# Fitting a helical minibinder to a resuscitation-promoting factor domain protein

Let's begin with an arginine. It stands on a helix of our target, offering a partner both a positive charge and a long aliphatic stem. The target is a resuscitation-promoting factor core lysozyme-like domain-containing protein from Alphaproteobacteria.

Here is its sequence: MTAHRPATLLFLLVAALGLAACEKPKPQAAAVGTGPTEQEMEFNDRKESLLQQLATCESGSWGPQPQPIYGGRGAYHGRFQFTLRTFMTYTRMRDGTVITSKEAAEYTQDYYKAASLTWYMIYELNEPWHWPLCSRKLGIPNQLKMIRAISG

And here is our starting minibinder, 80 residues long: MDLSKLSRPEARRRMAALQRGMRLFLEAQERFDVGYAARERNPGLAGERQRRIDRRVARRIDRRQERFVRDHRILERRIA

That arginine is target R85, and the binder reaches it from two helices. Each design mutates the current lead, meaning the best binder so far, and is compared with it. All the structures and binding effects I describe come from computation, and none has been measured.

## 1. Q19D

Q19D appears, in the prediction, to impair binding severely. Binder Q19, on helix 1, lies at the fringe of target L125 and E127. With aspartate there, the binder cannot be placed reliably. My inference is that a negative charge is unwelcome beside the target's glutamate. We keep the starting design.

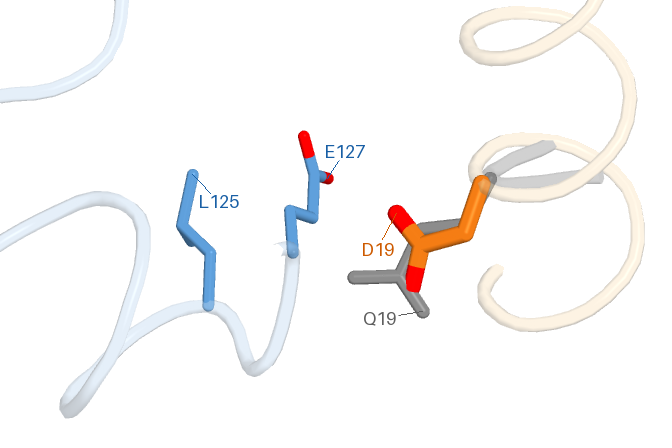
Q19D laid onto the earlier pose, with the old side chain gray, the new one orange, and target L125 and E127 blue. Each close-up shows one of several predicted models, with close polar atoms joined by dashes; only those that persist from model to model count as bonds in the text.

## 2. R41A

The modelled interaction of the R41A variant gains strength over the current lead. Binder R41, on helix 1, grazes target R73, whereas alanine makes no lasting contact. Why would losing a contact help? Probably because it puts two positive charges together, and trimming one away relieves the repulsion. R41A is carried forward.

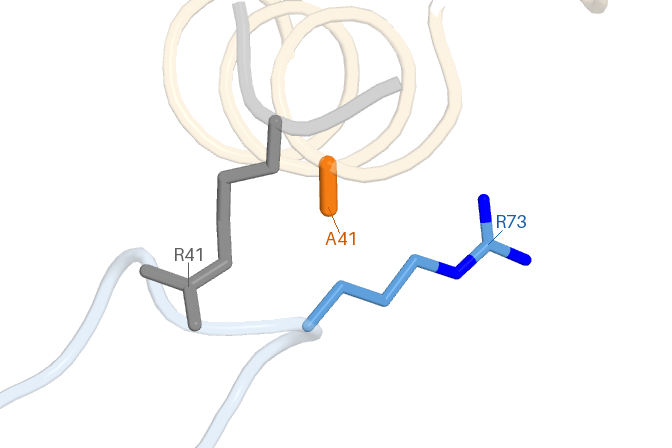
R41A beside target R73.

## 3. D33E and I61L

We change the binder by D33E and I61L, and what follows is a large predicted impairment. On helix 1, binder E33 keeps the salt bridge that aspartate makes to target R85. On helix 2, leucine gives up the isoleucine's packing against that arginine. Binder Q19 also loses a hydrogen bond to target E127. I can't divide the blame between the mutations, but conservative swaps are evidently no guarantee. Both are dropped.

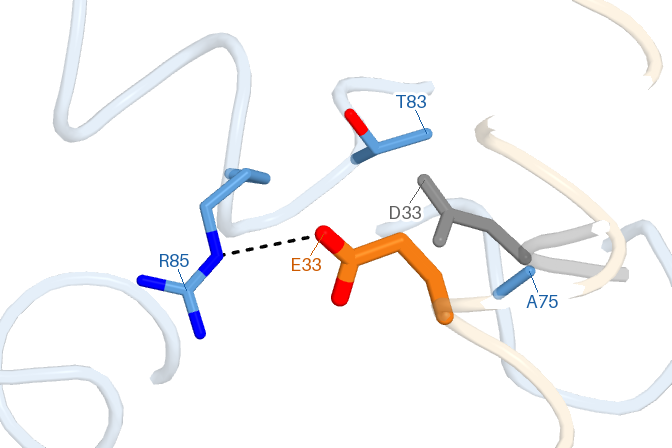
D33E with target A75, T83 and R85.

## 4. D62P

According to the prediction, D62P makes the binder far worse at holding the target. Binder D62 forms a salt bridge from helix 2 to target R85, and the variant finds no convincing fit. Proline removes the charge and tends to break helices, so either could be responsible. The aspartate stays.

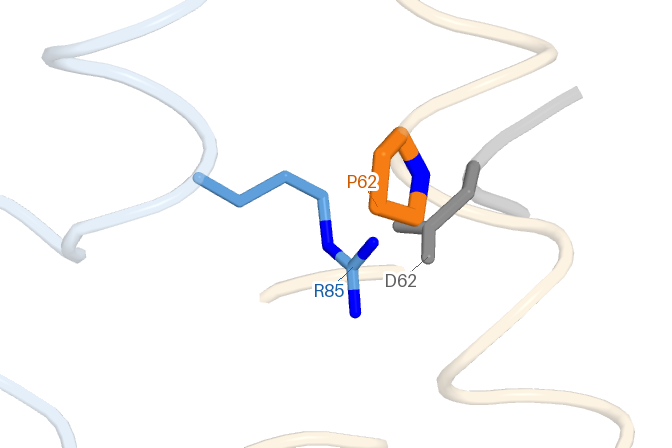
D62P laid onto the earlier pose, with target R85.

## 5. I61W

I'd call I61W roughly neutral for predicted binding. Binder I61 rests against target R85, but the bulkier tryptophan only brushes it, and the binder shifts. Binder F25 and L26 now meet that arginine, while binder D33 loses its salt bridge to it. Gains and losses seem to cancel, and the current lead stands.

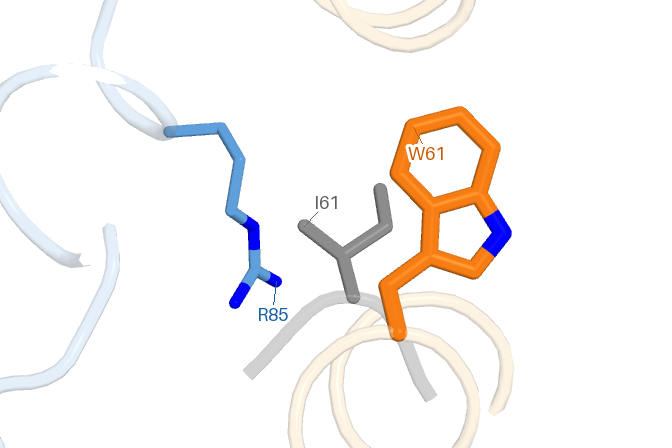
I61W and target R85, with the old binder laid onto the new pose.

## 6. F68M

Once it carries F68M, the binder is expected to hold the target much more loosely. Binder F68, on helix 2, nestles against target Y90 and M93, and methionine sustains neither contact. Both side chains are hydrophobic, so I suspect this patch needs the broad, rigid face of a ring. We keep phenylalanine.

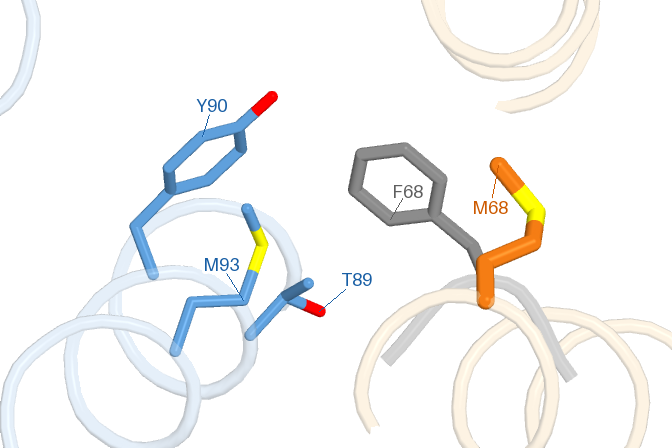
F68M with target T89, Y90 and M93.

## 7. R73Y

R73Y appears to damage predicted binding badly. In the current lead, binder R73 on helix 2 only skims target R92, yet the tyrosine variant has no dependable placement. That light contact hardly explains the loss. One clue is that, in the starting design, this arginine hydrogen-bonds to the backbone of target R92 and M93, which tyrosine may be unable to do. Arginine stays.

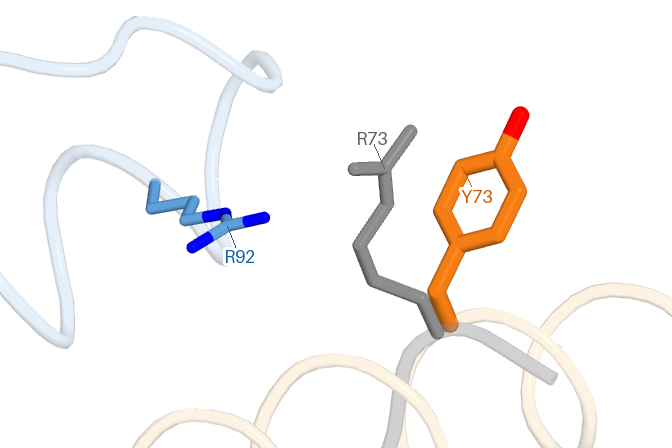
R73Y beside target R92.

## 8. D62N

The computed interaction of the D62N variant loses a great deal of strength against the current lead. Asparagine is nearly the shape of aspartate, but it cannot form the salt bridge to target R85, and no trustworthy complex emerges. With no proline to confuse matters, this points to the charge itself. We discard the mutation.

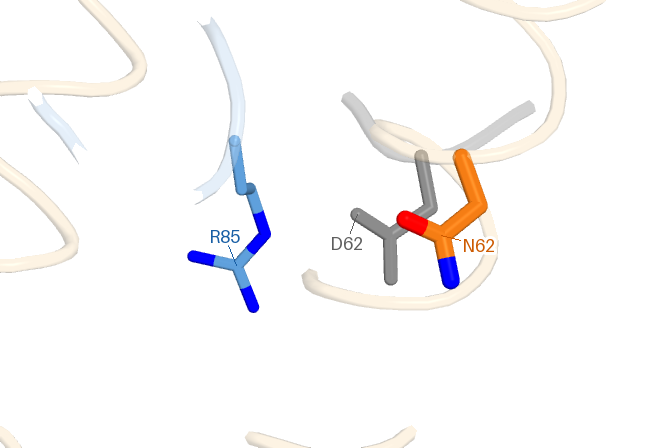
D62N beside target R85.

## 9. V69A

The binder is changed by V69A, and a steep fall in predicted binding follows. Binder V69, on helix 2, sits against target R92 and M93. With alanine, the binder's position becomes uncertain. Valine's two methyl groups probably fill space that alanine leaves empty, and we retain valine.

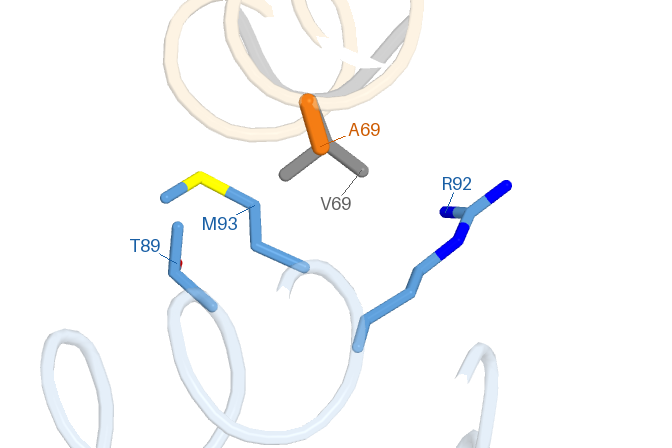
V69A laid onto the earlier pose, with target T89, R92 and M93.

## 10. Q65L

According to the prediction, Q65L makes the binder better at holding the target. In the current lead, binder Q65 on helix 2 makes only glancing contact with target R85 and T89. Leucine settles against the arginine, plausibly because its stem suits a nonpolar neighbor.

Elsewhere, binder L26 gains contact with target Y90, binder A41 meets target G74, and binder N42 hydrogen-bonds to the backbone of target R73. Some contacts go, including hydrogen bonds to target E127 and Y76, but the trade looks favorable. Q65L joins R41A in the current lead.

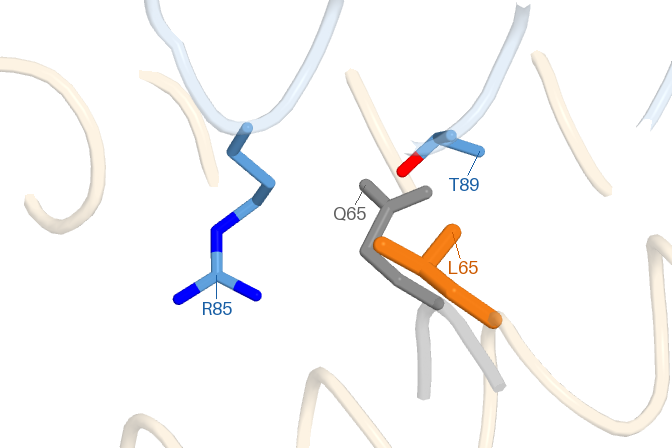
Q65L with target R85 and T89.

## 11. L26K and A37M

I'd call L26K with A37M a heavy loser for predicted binding. On helix 1, binder L26 lies against target Y90 and W129, and binder A37 against target A75. The double mutant has no credible bound arrangement. Lysine may bury a charge, or methionine may crowd a spot sized for alanine, and this design cannot separate the two. Neither is kept.

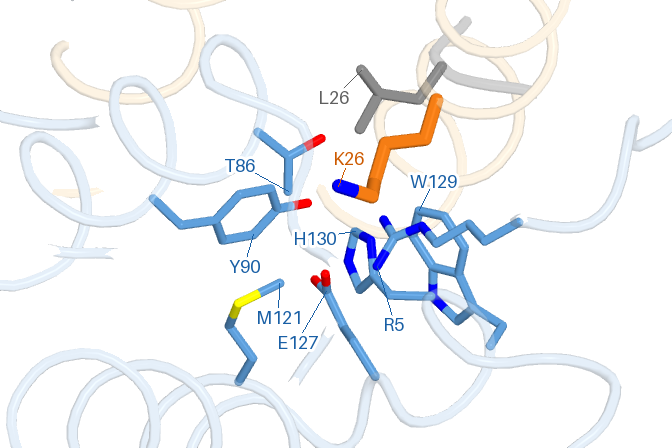
L26K laid onto the earlier pose, with target R5, T86, Y90, M121, E127, W129 and H130.

## 12. D62A

With D62A in place, the modelled binder holds the target far more loosely. Alanine loses the salt bridge to target R85, and the binder moves, shedding packing against target Y90, Y76 and G74. A new salt bridge from binder E66 to target R92 apparently cannot compensate. Again the aspartate stays.

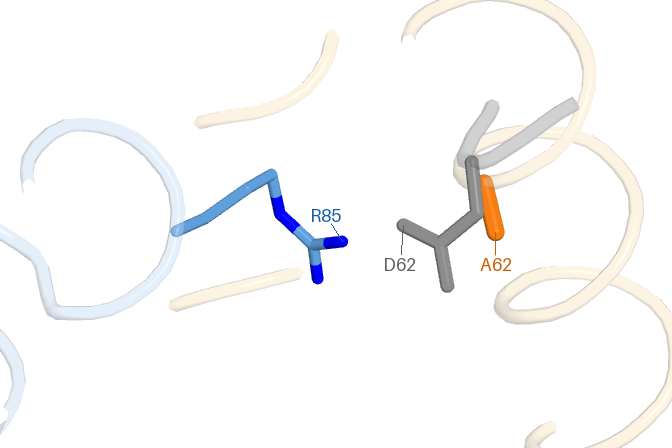
D62A beside target R85.

## 13. M22Y and R23M

Together, M22Y and R23M appear to weaken computed binding greatly. On helix 1, binder M22 fits against target Y90 and M93, while binder R23 lies along target W129. The variant cannot be positioned with any certainty. Tyrosine may be too bulky, or methionine may forfeit an attraction between the arginine's charge and the tryptophan ring. We leave both mutations behind.

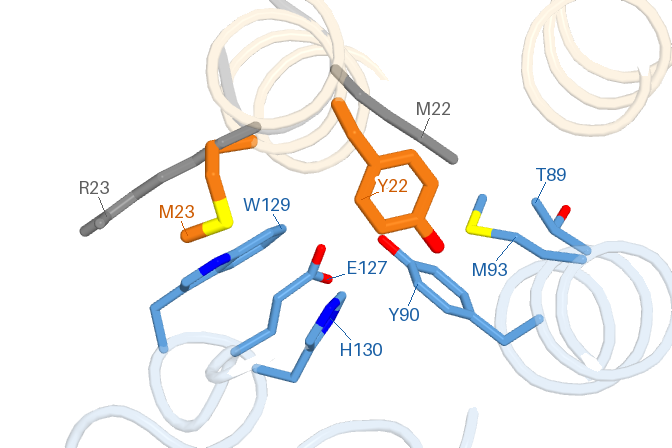
M22Y and R23M laid onto the earlier pose, with target T89, Y90, M93, E127, W129 and H130.

## 14. G21R and A58S

With G21R and A58S, the predicted interaction gains strength over the current lead. Binder A58, on helix 2, scarcely reaches target R85, whereas serine's hydroxyl hydrogen-bonds to it. Binder position 21 has no persistent target contact before or after, though replacing glycine could steady helix 1. It is tempting to credit the hydrogen bond, but neither mutation is tested alone. Both are carried forward.

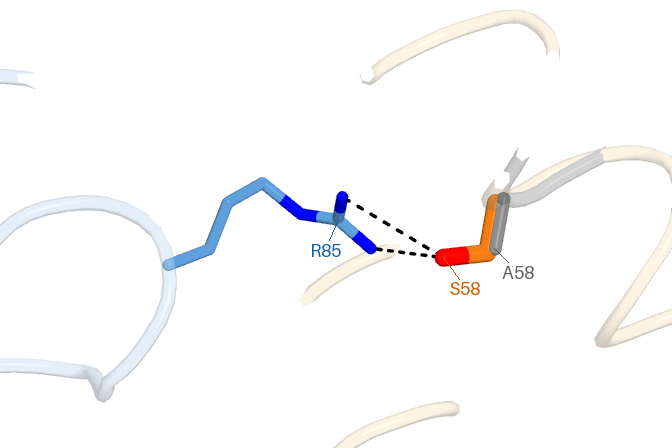
A58S beside target R85.

## 15. E27H and A38S

We change the binder by E27H and A38S, with essentially no net effect on predicted binding. Both sit on helix 1. Binder E27 brushes target W129, and histidine lets that go. Binder A38 lightly meets target G72, R73 and A75, and serine keeps only the touch on the arginine. Such marginal contacts probably contribute little, and the current lead is unchanged.

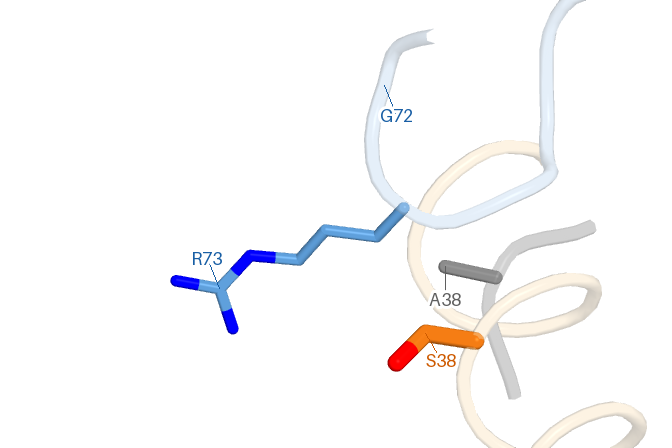
A38S with target G72 and R73.

## 16. D62V

The prediction says D62V leaves the binder much worse at holding the target. Valine offers target R85 no charge, and no reliable binding mode is found. Its branched side chain is also a mediocre fit for helices, but helix-friendly alanine fares badly here too, so the missing salt bridge is the likelier cause. We keep D62.

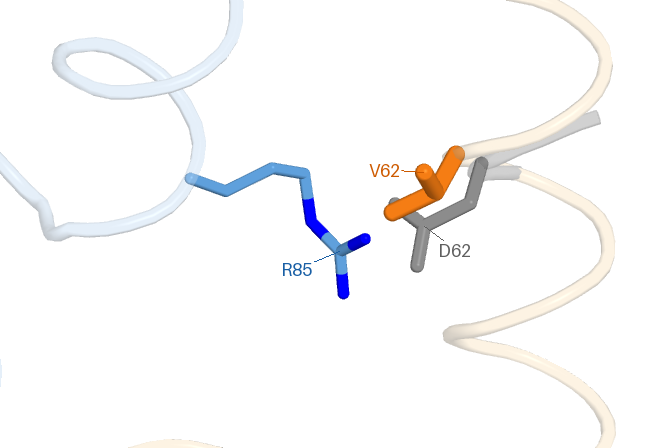
D62V laid onto the earlier pose, with target R85.

## 17. D33Q

I'd call D33Q a big loser for modelled binding. Binder D33 both leans on target R85 and forms a salt bridge with it. Glutamine preserves only the packing. The binder shifts, separating its M22 from target M93 and its L26 from target Y90. I infer that this charge pair helps hold helix 1 in position. D33 stays.

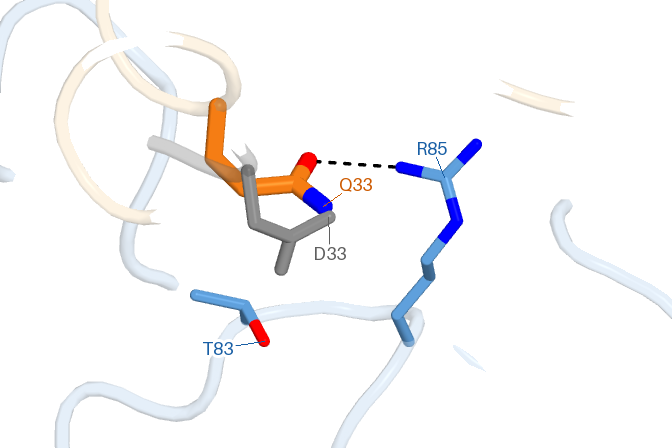
D33Q with target T83 and R85.

## 18. E27D and D33M

Once E27D and D33M are introduced, the binder is predicted to bind far more loosely. Binder E27 has only a faint contact with target W129, while binder D33 has its salt bridge to target R85. The variant yields no well-defined complex. Given D33Q, I suspect the lost charge, though E27D may contribute. Both are dropped.

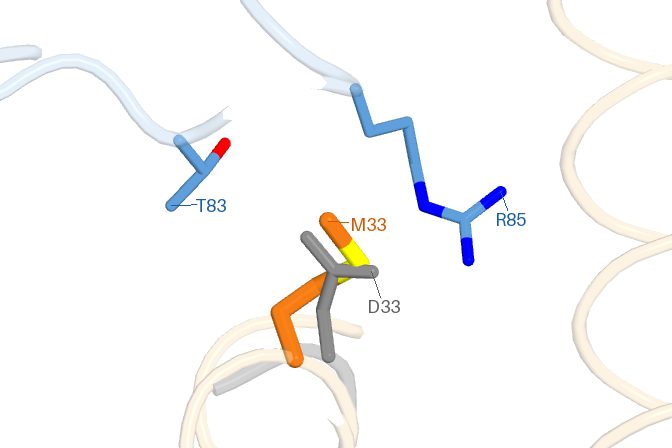
D33M laid onto the earlier pose, with target T83 and R85.

## 19. E76M

E76M appears to have no real effect on predicted binding. Binder E76, near the end of helix 2, just reaches target M93, and methionine forms no stable contact. A hydrophobic side chain presumably earns nothing without a surface to cover. The mutation is not kept.

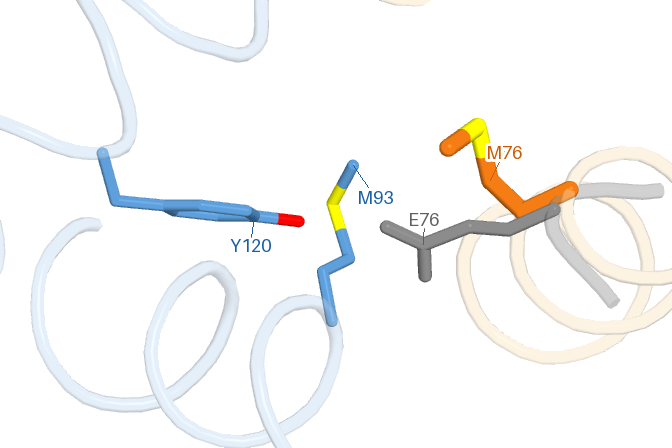
E76M with target M93 and Y120.

## What this target wants

The best binder overall is design 14, carrying G21R, R41A, A58S and Q65L. Its predicted binding is far better than that of the starting design, and its interface is modelled with confidence.

Here is its sequence: MDLSKLSRPEARRRMAALQRRMRLFLEAQERFDVGYAAREANPGLAGERQRRIDRRVSRRIDRRLERFVRDHRILERRIA

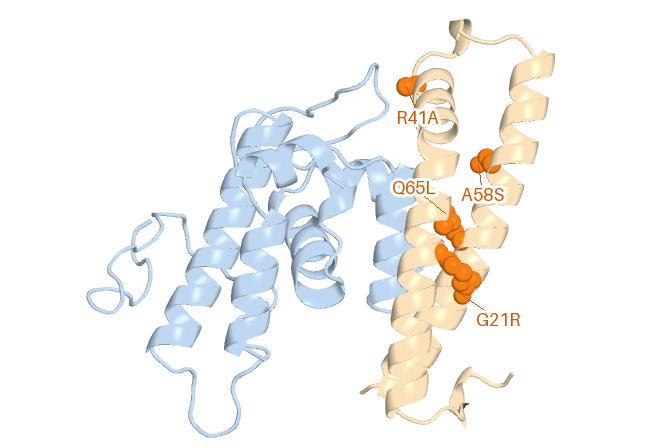
The whole final complex, with the target pale blue, the binder pale orange, and side chains that differ from the start as orange spheres.

So we return to target R85. The predictions favor surrounding it with aspartates at binder positions 33 and 62 for its charge, and with isoleucine at 61 and leucine at 65 for packing. Serine at 58 adds a hydrogen bond, although its benefit is seen only alongside G21R.

They also favor close packing over target Y90, R92, M93 and W129. On the binder, that means an aromatic ring at 68 and valine's bulk at 69, with arginine retained at 73. Binder M22, R23 and L26 are worth keeping too, as is the small A37 against target A75, though that evidence comes from paired mutations.

As for what to avoid, the predictions argue against like charges facing each other, whether an acid at binder position 19 near target E127 or an arginine at binder position 41 near target R73. Most consistently, they argue against neutralizing either aspartate that holds target R85.